# Designing a minibinder for a mannose-6-phosphate isomerase domain

The surface this binder covers is made of exposed strands and the loops around them, with a hydrophobic patch bordered by acidic side chains. It belongs to a mannose-6-phosphate isomerase type II C-terminal domain-containing protein from Cytophagales.

Target sequence: MKSKAKTYTRNDVNVYKDSGSWGQFEQYCHKEPCTVKLINIKAGKELSLQYHENRSEFWKIISGDPILVIGDMIIEGQKDDEFFIPTLTEHQIITQGKPATILEIAYGVFEEADTERSIKESTSV

Starting minibinder, 86 residues: RRLRLLRLPSGLTLRQFSSREAAEAYQRRRRERLARGEPWPEPRIKRAGESEEEADRRQRARYERLLRSEAPFESEDGEYYLRVRQ

Structure prediction before any mutation:
């Protein structure tokens, strides 16, 4: 049977892939709590910079060329890029001249109160 | 104002924190995991067209660089940064 220490083991990507003559699949969740979203973001938008103590995330870019902030990296994303974002890692999505669609799979059991926003307050004005 | 992909100097990775306390807490958590023989949770990036092995190598290389990180420092802007040696 599988370990129950999900928060800690969940800090590595856990994608299972299988293939055969019929084709192939990629499995992003298996018998574990997860929340799946497609996030559609208009051009020229900035989402909040956040991190979570009890939640890790997988992102796959479906369309667009968003700028992604992940930990200490700033990345120009492109279709089919994949990212695993561990707990306690700051992350943000910023769209440029194109809208973006991102598949997000969040792993873990969490309450809304478990979401931490980075303290990026508007310091201007 | 508009974010761009930054080209960081060789041997230097900057991580921005909201306070000195946050930067120090991050360093402590990383050190604690290392002391337990557990990997620090490091983001994984797989660019379109890359193999899983290429993505794994990138993730491992970043993790190893972060093991060599220096104490955080405060910039003139009041932001706190973590410098990492190659």
């Amino acid at each position: 049977m599988k370990s129950k220490a999900k928060t800690y083991t969940r800090n590595d990507v856990n994608v299972y892939k299988d293939s055969g003559s019929w084709g192939q699949f990629e499995q992003y969740c298996h018998k574990e709590p997860c929340t799946v979203k497609l996030i559609n973001i208009k051009a020229g938008k900035e989402l909040s910079l956040q991190y979570h103590e009890n939640r890790s995330e997988f992102w796959k870019i479906i369309s667009g060329d968003p700028i992604l902030v992940i930990g200490d990296m700033i990345i120009e994303g492109q279709k089919d890029d994949e990212f695993f974002i561990p707990t306690l890692t700051e992350h943000q999505i910023i769209t440029q001249g194109k809208p973006a669609t991102i598949l997000e799979i969040a792993y873990g059991v969490f309450e809304e109160a478990d979401t931490e926003r980075s303290i990026k307050e508007s310091t201007s004005v | 104002r508009r974010l761009r992909l930054l080209r960081l100097p060789s041997g230097l990775t900057l991580r921005q924190f909201s306070s000195r306390e946050a930067a120090e807490a991050y360093q402590r958590r990383r050190r604690e995991r290392l002391a337990r023989g557990e990997p620090w949770p490091e983001p994984r990036i797989k660019r379109a067209g890359e193999s899983e092995e290429e993505a794994d190598r990138r993730q491992r290389a970043r993790y190893e660089r972060l093991l060599r990180s220096e104490a955080p420092f405060e910039s003139e802007d009041g932001e706190y940064y973590l410098r990492v040696r190659q």

All structures and outcomes here are computed rather than measured, with the effect of each edit inferred from a prediction of the interface. Each design is built on the best one so far, called the reference, and compared with it. Edits always refer to the binder.

At the start, the binder's third strand forms backbone hydrogen bonds with target Glu82 and Phe84. Between those bonds, binder Ile45 rests on target Met73, Ile75 and Phe83.

## The loops beside the binder's strands

The first design combines L3D, R4G, R44L and R47Q. In the reference, binder Leu3 lies against target Ile94, and binder Arg4 grazes target Ile74. Binder Arg44 touches target Val13 and pairs backbones with target Phe84, while binder Arg47 forms a salt bridge with target Asp81 and a hydrogen bond to the backbone of target Glu76.

Predicted affinity is far lower, and the binder cannot be placed reliably. Glutamine lacks the charge for that salt bridge, which may contribute, but the edits cannot be judged separately. The starting design remains the reference.

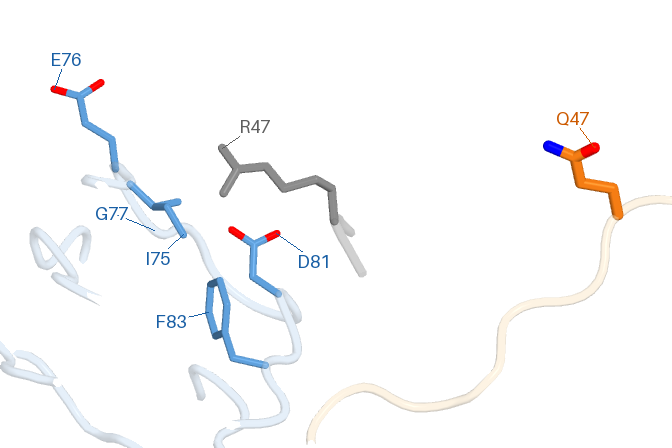
R47Q overlaid on the reference pose near target Glu76 and Asp81, with the old side chain gray, the new one orange and target residues blue. Each close-up shows one of several predicted models, with close polar atoms joined by dashes; a bond that most other predictions lack is treated as absent in the text.

Next come L14Q, S18A, E38D and A48S. Of the binder residues replaced, only Ala48 has a consistent contact, resting on target Asp80 and making a backbone hydrogen bond to target Asp81.

This design is a better predicted binder, and all four edits enter the reference. Binder Ser48 keeps the alanine's contacts, while the other new residues only brush the target. The binder also repositions: its Arg15 gains a backbone bond with target Asp72 and contact with target Ile74, and its Arg7 forms a salt bridge with target Glu76. The new seating may explain the gain, though no single edit can take the credit.

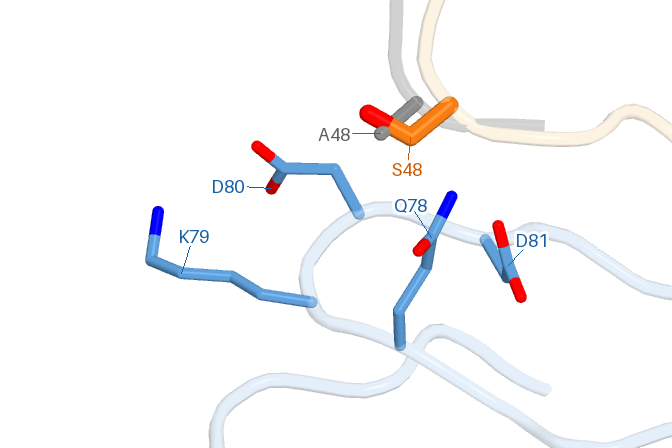
A48S beside target Lys79, Asp80 and Asp81.

R15N follows on its own. Binder Arg15 hydrogen-bonds to the backbone of target Gly71 and Asp72, lies against target Ile74 and forms a salt bridge with target Glu90.

The edit is predicted to boost binding and is carried forward. Binder Asn15 keeps the backbone bonds and adds contact with target Met73, giving up the salt bridge. Elsewhere, binder Tyr26 reaches target Glu90 and binder Arg29 bonds to the backbone of target Leu88, although binder Arg7 loses its salt bridge. A compact amide probably fits this strand edge better than a long arginine, leaving room for the binder's first helix to settle.

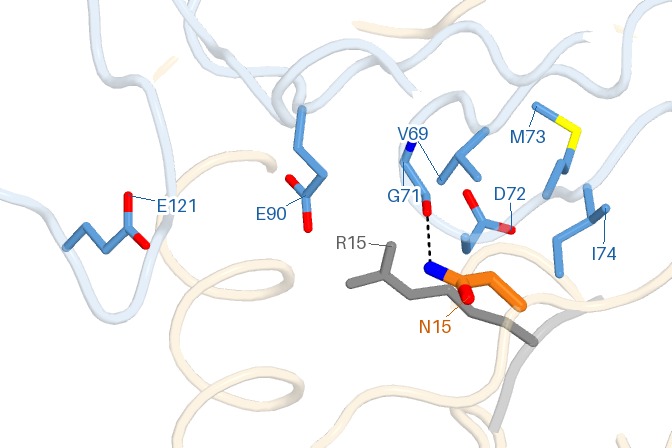
R15N with target Gly71, Asp72, Met73, Ile74 and Glu90.

## Around target Asp72 and Leu88

Another design carries P39I, E42I, R62W and F73H. Binder Pro39 touches target Asn11, and binder Arg62 forms a salt bridge with target Asp72 while leaning on target Met73. Binder Glu42 skims target Phe84 and Pro86, as binder Phe73 does target Asp72.

The result is a much poorer predicted binder with no dependable placement, and it is dropped. Trading a charge partner for a bulky, neutral tryptophan is one plausible cause, and loosening a loop by removing proline is another.

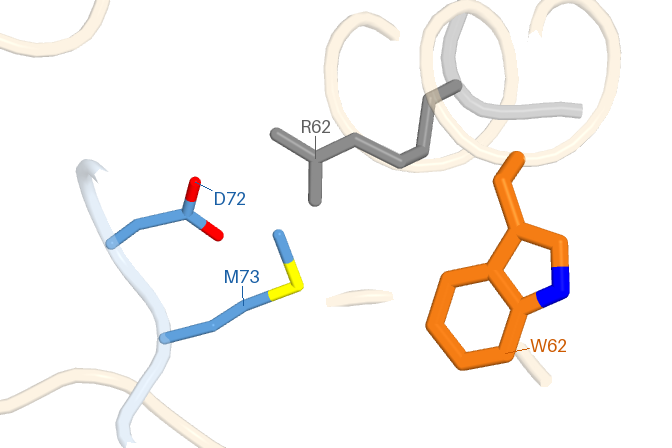
R62W overlaid on the reference pose beside target Asp72 and Met73.

Q14D, F17W, R33S and D38N arrive together. Binder Phe17 rests against target Asp72, which binder Gln14 only grazes. Binder Arg33 runs along the target loop from Pro86 to Thr89, donating hydrogen bonds, and binder Asp38 bonds to target Thr87.

These edits are predicted to diminish binding sharply and are not kept. None of the new residues holds a contact, and the displaced binder loses its backbone pairing with target Asp72 and Ile74. Serine is probably too short to replace arginine along the loop, though the larger ring at binder position 17 could also upset the fit.

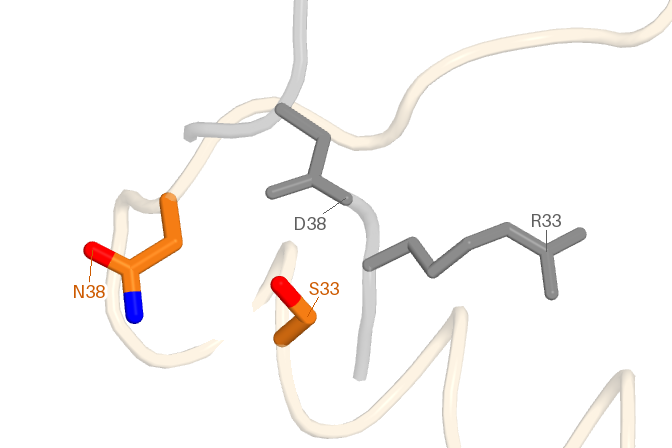
R33S and D38N, with the old binder laid onto the new pose and no target residue near enough to draw.

The next set is Y26R, R36S, R47K and E52Q. Binder Tyr26 hydrogen-bonds to target Asp72 and touches target Gly71 and Glu90. Binder Arg36 bonds to target Thr87 and the backbone of target Glu53. Binder Arg47 and Glu52 form salt bridges with target Asp81 and Lys17, respectively.

Predicted affinity is much lower, so the reference stands. No clear binding arrangement emerges. Lysine preserves the charge at binder position 47, but the set alters several separate polar attachments, and their combined loss may be too much.

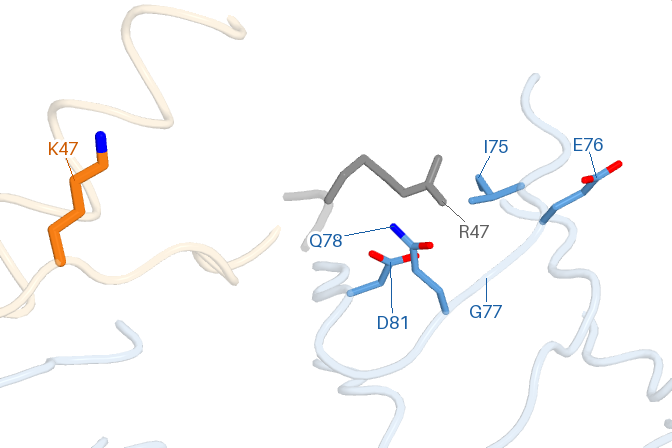
R47K overlaid on the reference pose near target Glu76 and Asp81.

R62Y changes only the binder arginine that pairs with target Asp72 and leans on target Met73.

It is predicted to be very harmful and is set aside. The tyrosine still touches both target residues but cannot form the salt bridge. The binder moves, and its Arg29 and Arg33 lose contacts with the target loop around Leu88. This suggests that the position needs positive charge as well as bulk, which also fits the earlier design containing tryptophan.

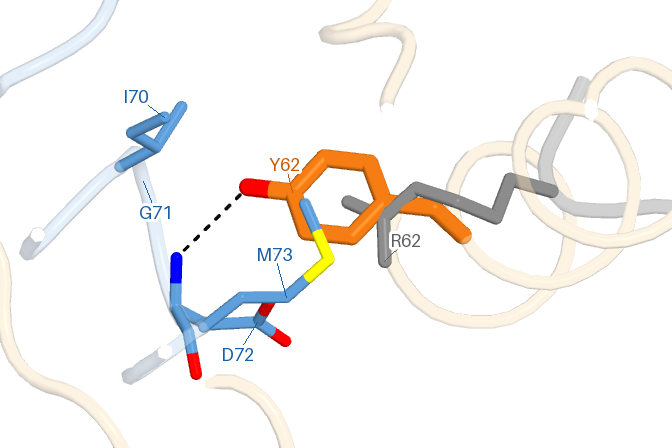
R62Y beside target Asp72 and Met73.

## Along the paired strands

L12E, N15D, E32D and R47E all install acidic residues. In the reference, binder Leu12 covers target Ile75, binder Asn15 bonds to the backbone of target Gly71 and Asp72, binder Glu32 touches target Leu88, and binder Arg47 pairs with target Asp81.

This is a far poorer predicted binder, without a trustworthy position on the target, and it is discarded. Repulsion is a likely reason, since new negative charges would face target Asp72 and Asp81.

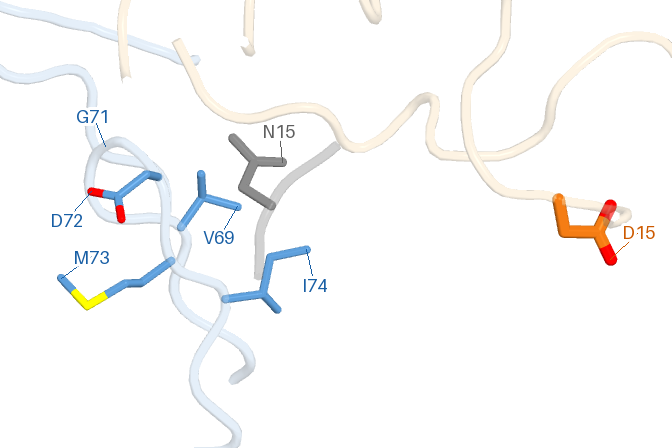
N15D overlaid on the reference pose near target Gly71, Asp72 and Ile74.

The following design makes N15P, Q27E, D38E and S48A, the last two restoring starting residues. Binder Asn15 pairs backbones with target Asp72, while binder Gln27 has no regular partner. Binder Asp38 bonds to target Thr87, and binder Ser48 to the backbone of target Lys79.

The combination is predicted to diminish binding greatly, leaving the reference unchanged. Binder Ala48 stays against target Asp80, but the other new residues make no lasting contact, and binder Thr13 loses its backbone bond with target Ile74. Proline has no backbone hydrogen to donate and restricts the chain's shape, so it may unzip this pairing.

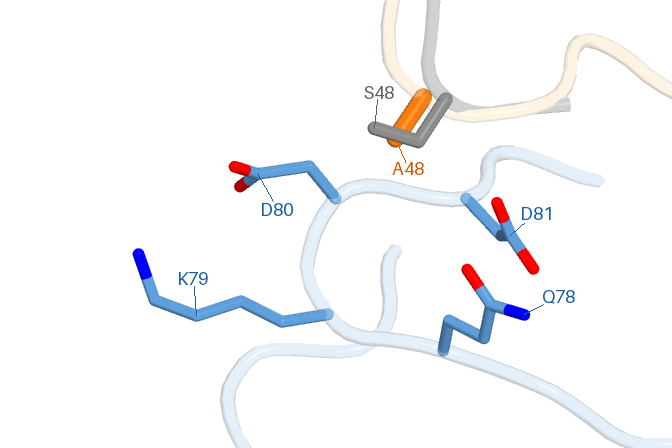
S48A beside target Lys79, Asp80 and Asp81.

R44S is tested alone. In the reference, binder Arg44 meets the target only through backbone pairing with target Phe84.

Predicted affinity is far lower, the binder's placement becomes uncertain, and the edit is rejected. The contacts do not explain this, since serine could make the same backbone bond. The long side chain may support the strand, or its charge may suit the acidic surface.

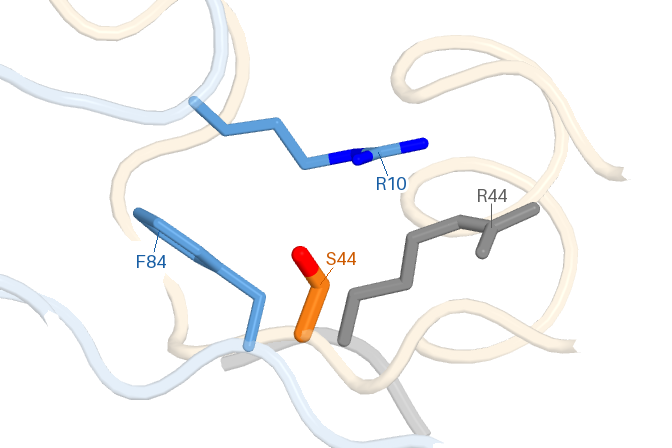
R44S overlaid on the reference pose near target Arg10 and Phe84.

Next are L12A, N15A, Y26Q and E42L. Binder Leu12 covers target Ile75, binder Asn15 and Tyr26 both hydrogen-bond to target Asp72, and binder Glu42 lightly brushes target Phe84 and Pro86.

Together they are predicted to be very harmful and are not adopted. No reliable complex forms in the prediction. The alanines and the missing aromatic ring plausibly leave too little surface against the target's strand edge.

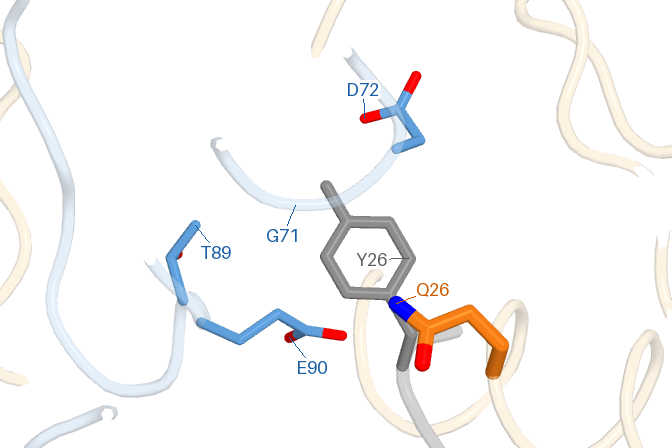
Y26Q overlaid on the reference pose near target Gly71, Asp72 and Glu90.

Q27L, R44Y, I45F and S48A center on the binder's third strand. Binder Arg44 pairs with target Phe84, binder Ile45 sits on the hydrophobic patch, and binder Ser48 bonds to target Lys79 and Asp81. Binder Gln27 has no consistent contact.

The design is a much poorer predicted binder and goes no further. Binder Tyr44 gains a hydrogen bond to target Arg10, and binder Phe45 still covers the patch, but the binder moves and loses hydrogen bonds to target Asp72, Ile74 and Thr87. The aromatic rings may make local contacts at the expense of the wider fit.

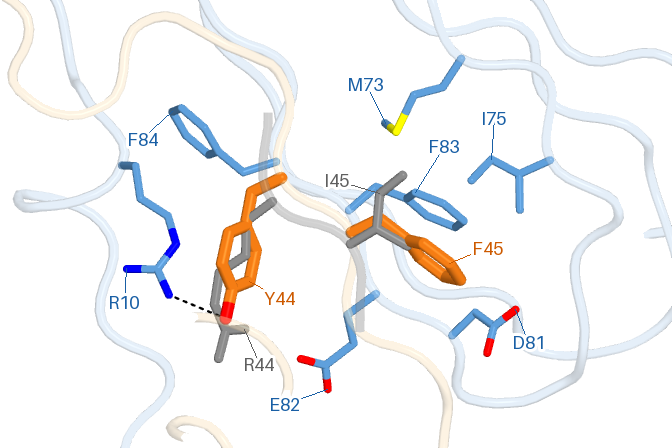
I45F and R44Y with target Arg10, Met73, Ile75, Phe83 and Phe84.

## Near target Lys17 and Glu82

E52R reverses a charge in the binder's second helix. Binder Glu52 forms a salt bridge with target Lys17 but also sits near the negative charge of target Glu82.

The reversal is predicted to diminish binding strongly, so glutamate stays. Binder Arg52 does form salt bridges with target Glu26 and Glu82 and touches target Val15. However, the binder's first helix loses hydrogen bonds to target Asp72 and Thr87. The new charge pairs seem to favor a different seating that costs contacts elsewhere.

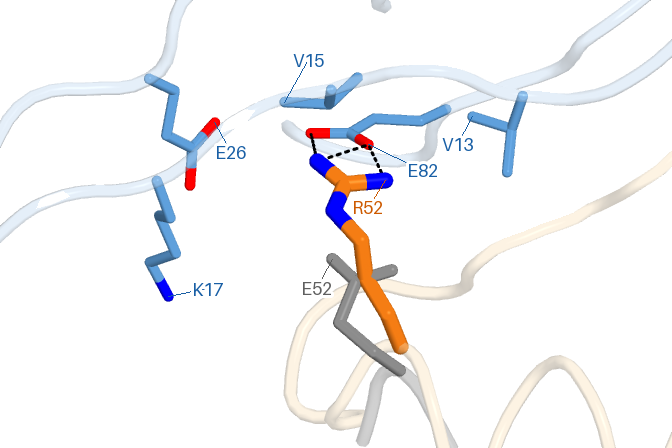
E52R among target Val15, Lys17, Glu26 and Glu82.

Q14H, N15D, K46F and P72M come as a group. Binder Lys46 pairs backbones with target Glu82 and lies against it, close to the positive target Lys17. Binder Asn15 and Pro72 contact target Asp72, and binder Gln14 grazes it.

Predicted affinity is much lower, with no well-defined docking, and the edits are dropped. Any relief from separating the lysines may be outweighed by placing an aspartate beside target Asp72, although neither effect is isolated.

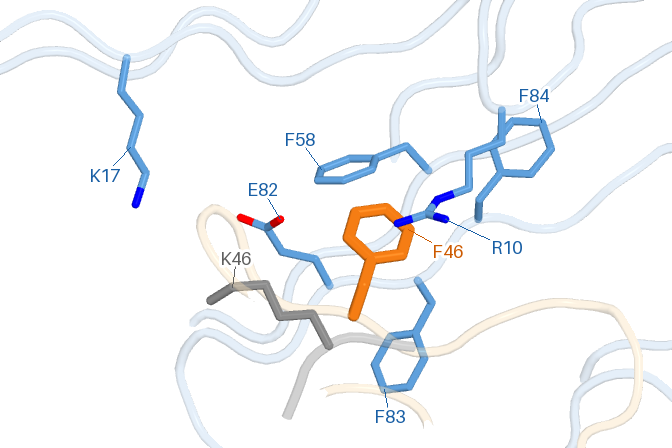
K46F with target Lys17, Phe58, Glu82 and Phe84.

## The binder's first helix and the loop before it

F17N replaces the binder ring that rests against target Asp72.

This edit is predicted to be highly harmful and is not retained. Binder Asn17 finds no stable partner, and the binder slides until its Thr13 and Asn15 lose their backbone pairing. Phenylalanine probably braces this segment. The same pairing vanishes in the design containing F17W, so size and shape may matter as much as aromatic character.

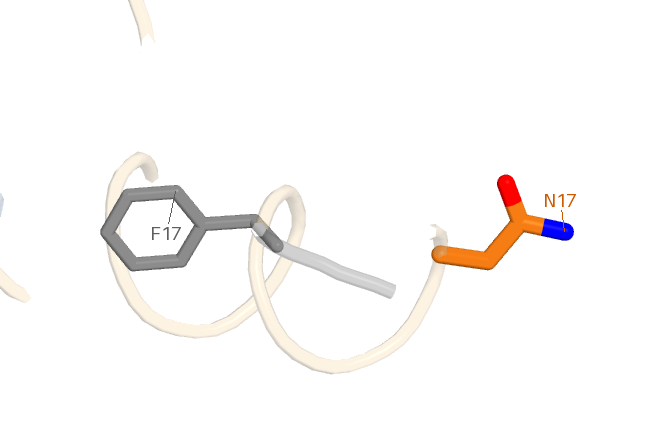
F17N, with the old binder laid onto the new pose and no target residue near enough to draw.

F17Q, Y26V, R29K and D38L are then combined. Binder Phe17 and Tyr26 both contact target Asp72, and binder Asp38 bonds to target Thr87. Binder Arg29 touches target Tyr51, bonds to the backbone of target Leu88 and forms a salt bridge with target Glu90.

The outcome is a far poorer predicted binder that cannot be positioned with confidence. Given F17N, losing the phenylalanine could be enough, and valine and leucine also lack the hydrogen-bonding side chains they replace.

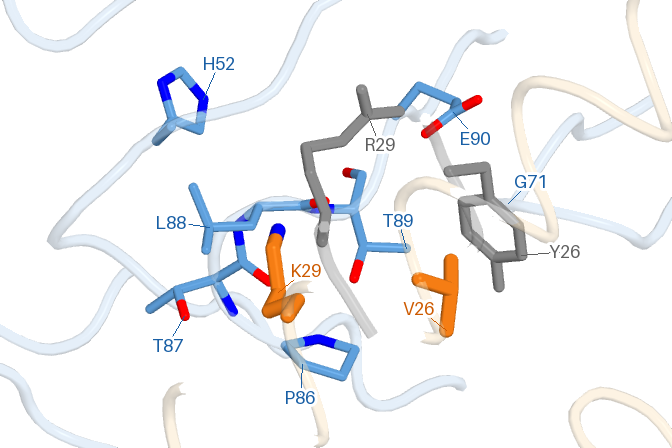
Y26V and R29K overlaid on the reference pose near target Gly71, Leu88 and Glu90.

## The whole interface

The best design is the third, carrying L14Q, R15N, S18A, E38D and A48S. It is a far better predicted binder than the start, with a confidently modelled interface.

Final sequence: RRLRLLRLPSGLTQNQFASREAAEAYQRRRRERLARGDPWPEPRIKRSGESEEEADRRQRARYERLLRSEAPFESEDGEYYLRVRQ

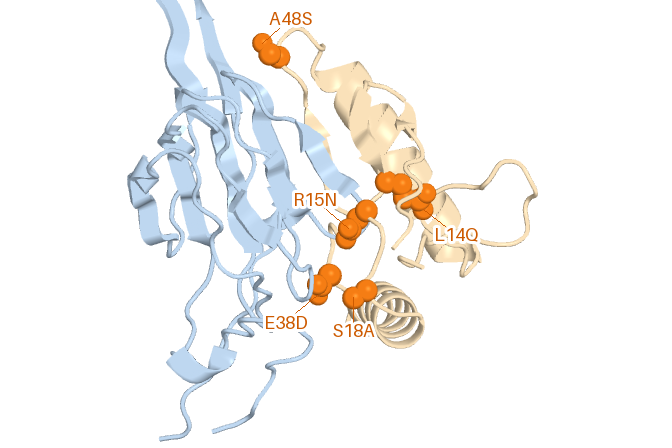
The final complex, with the target pale blue, the binder pale orange and side chains that differ from the start as orange spheres.

The predictions favor a binder that pairs backbones along both exposed edges: binder Thr13 and Asn15 with target Ile74 and Asp72, and binder Arg44 and Lys46 with target Phe84 and Glu82. Between them, binder Leu12, Pro43 and Ile45 cover the hydrophobic patch.

Single edits give the firmest guidance. On the binder, they favor a compact, neutral asparagine at 15, phenylalanine at 17, arginine at 44, glutamate at 52 facing target Lys17, and arginine at 62 facing target Asp72. Contacts and grouped edits more tentatively support binder Tyr26, arginines at binder positions 29, 33 and 36 along the target's Leu88 loop, and binder Arg47 opposite target Asp81.

The predictions argue against new acidic residues facing the target's aspartates, proline where backbones pair, and aromatic replacements for the arginine at binder position 62. They also disfavor new local contacts that come at the cost of the hydrogen bonds around target Asp72 and Thr87.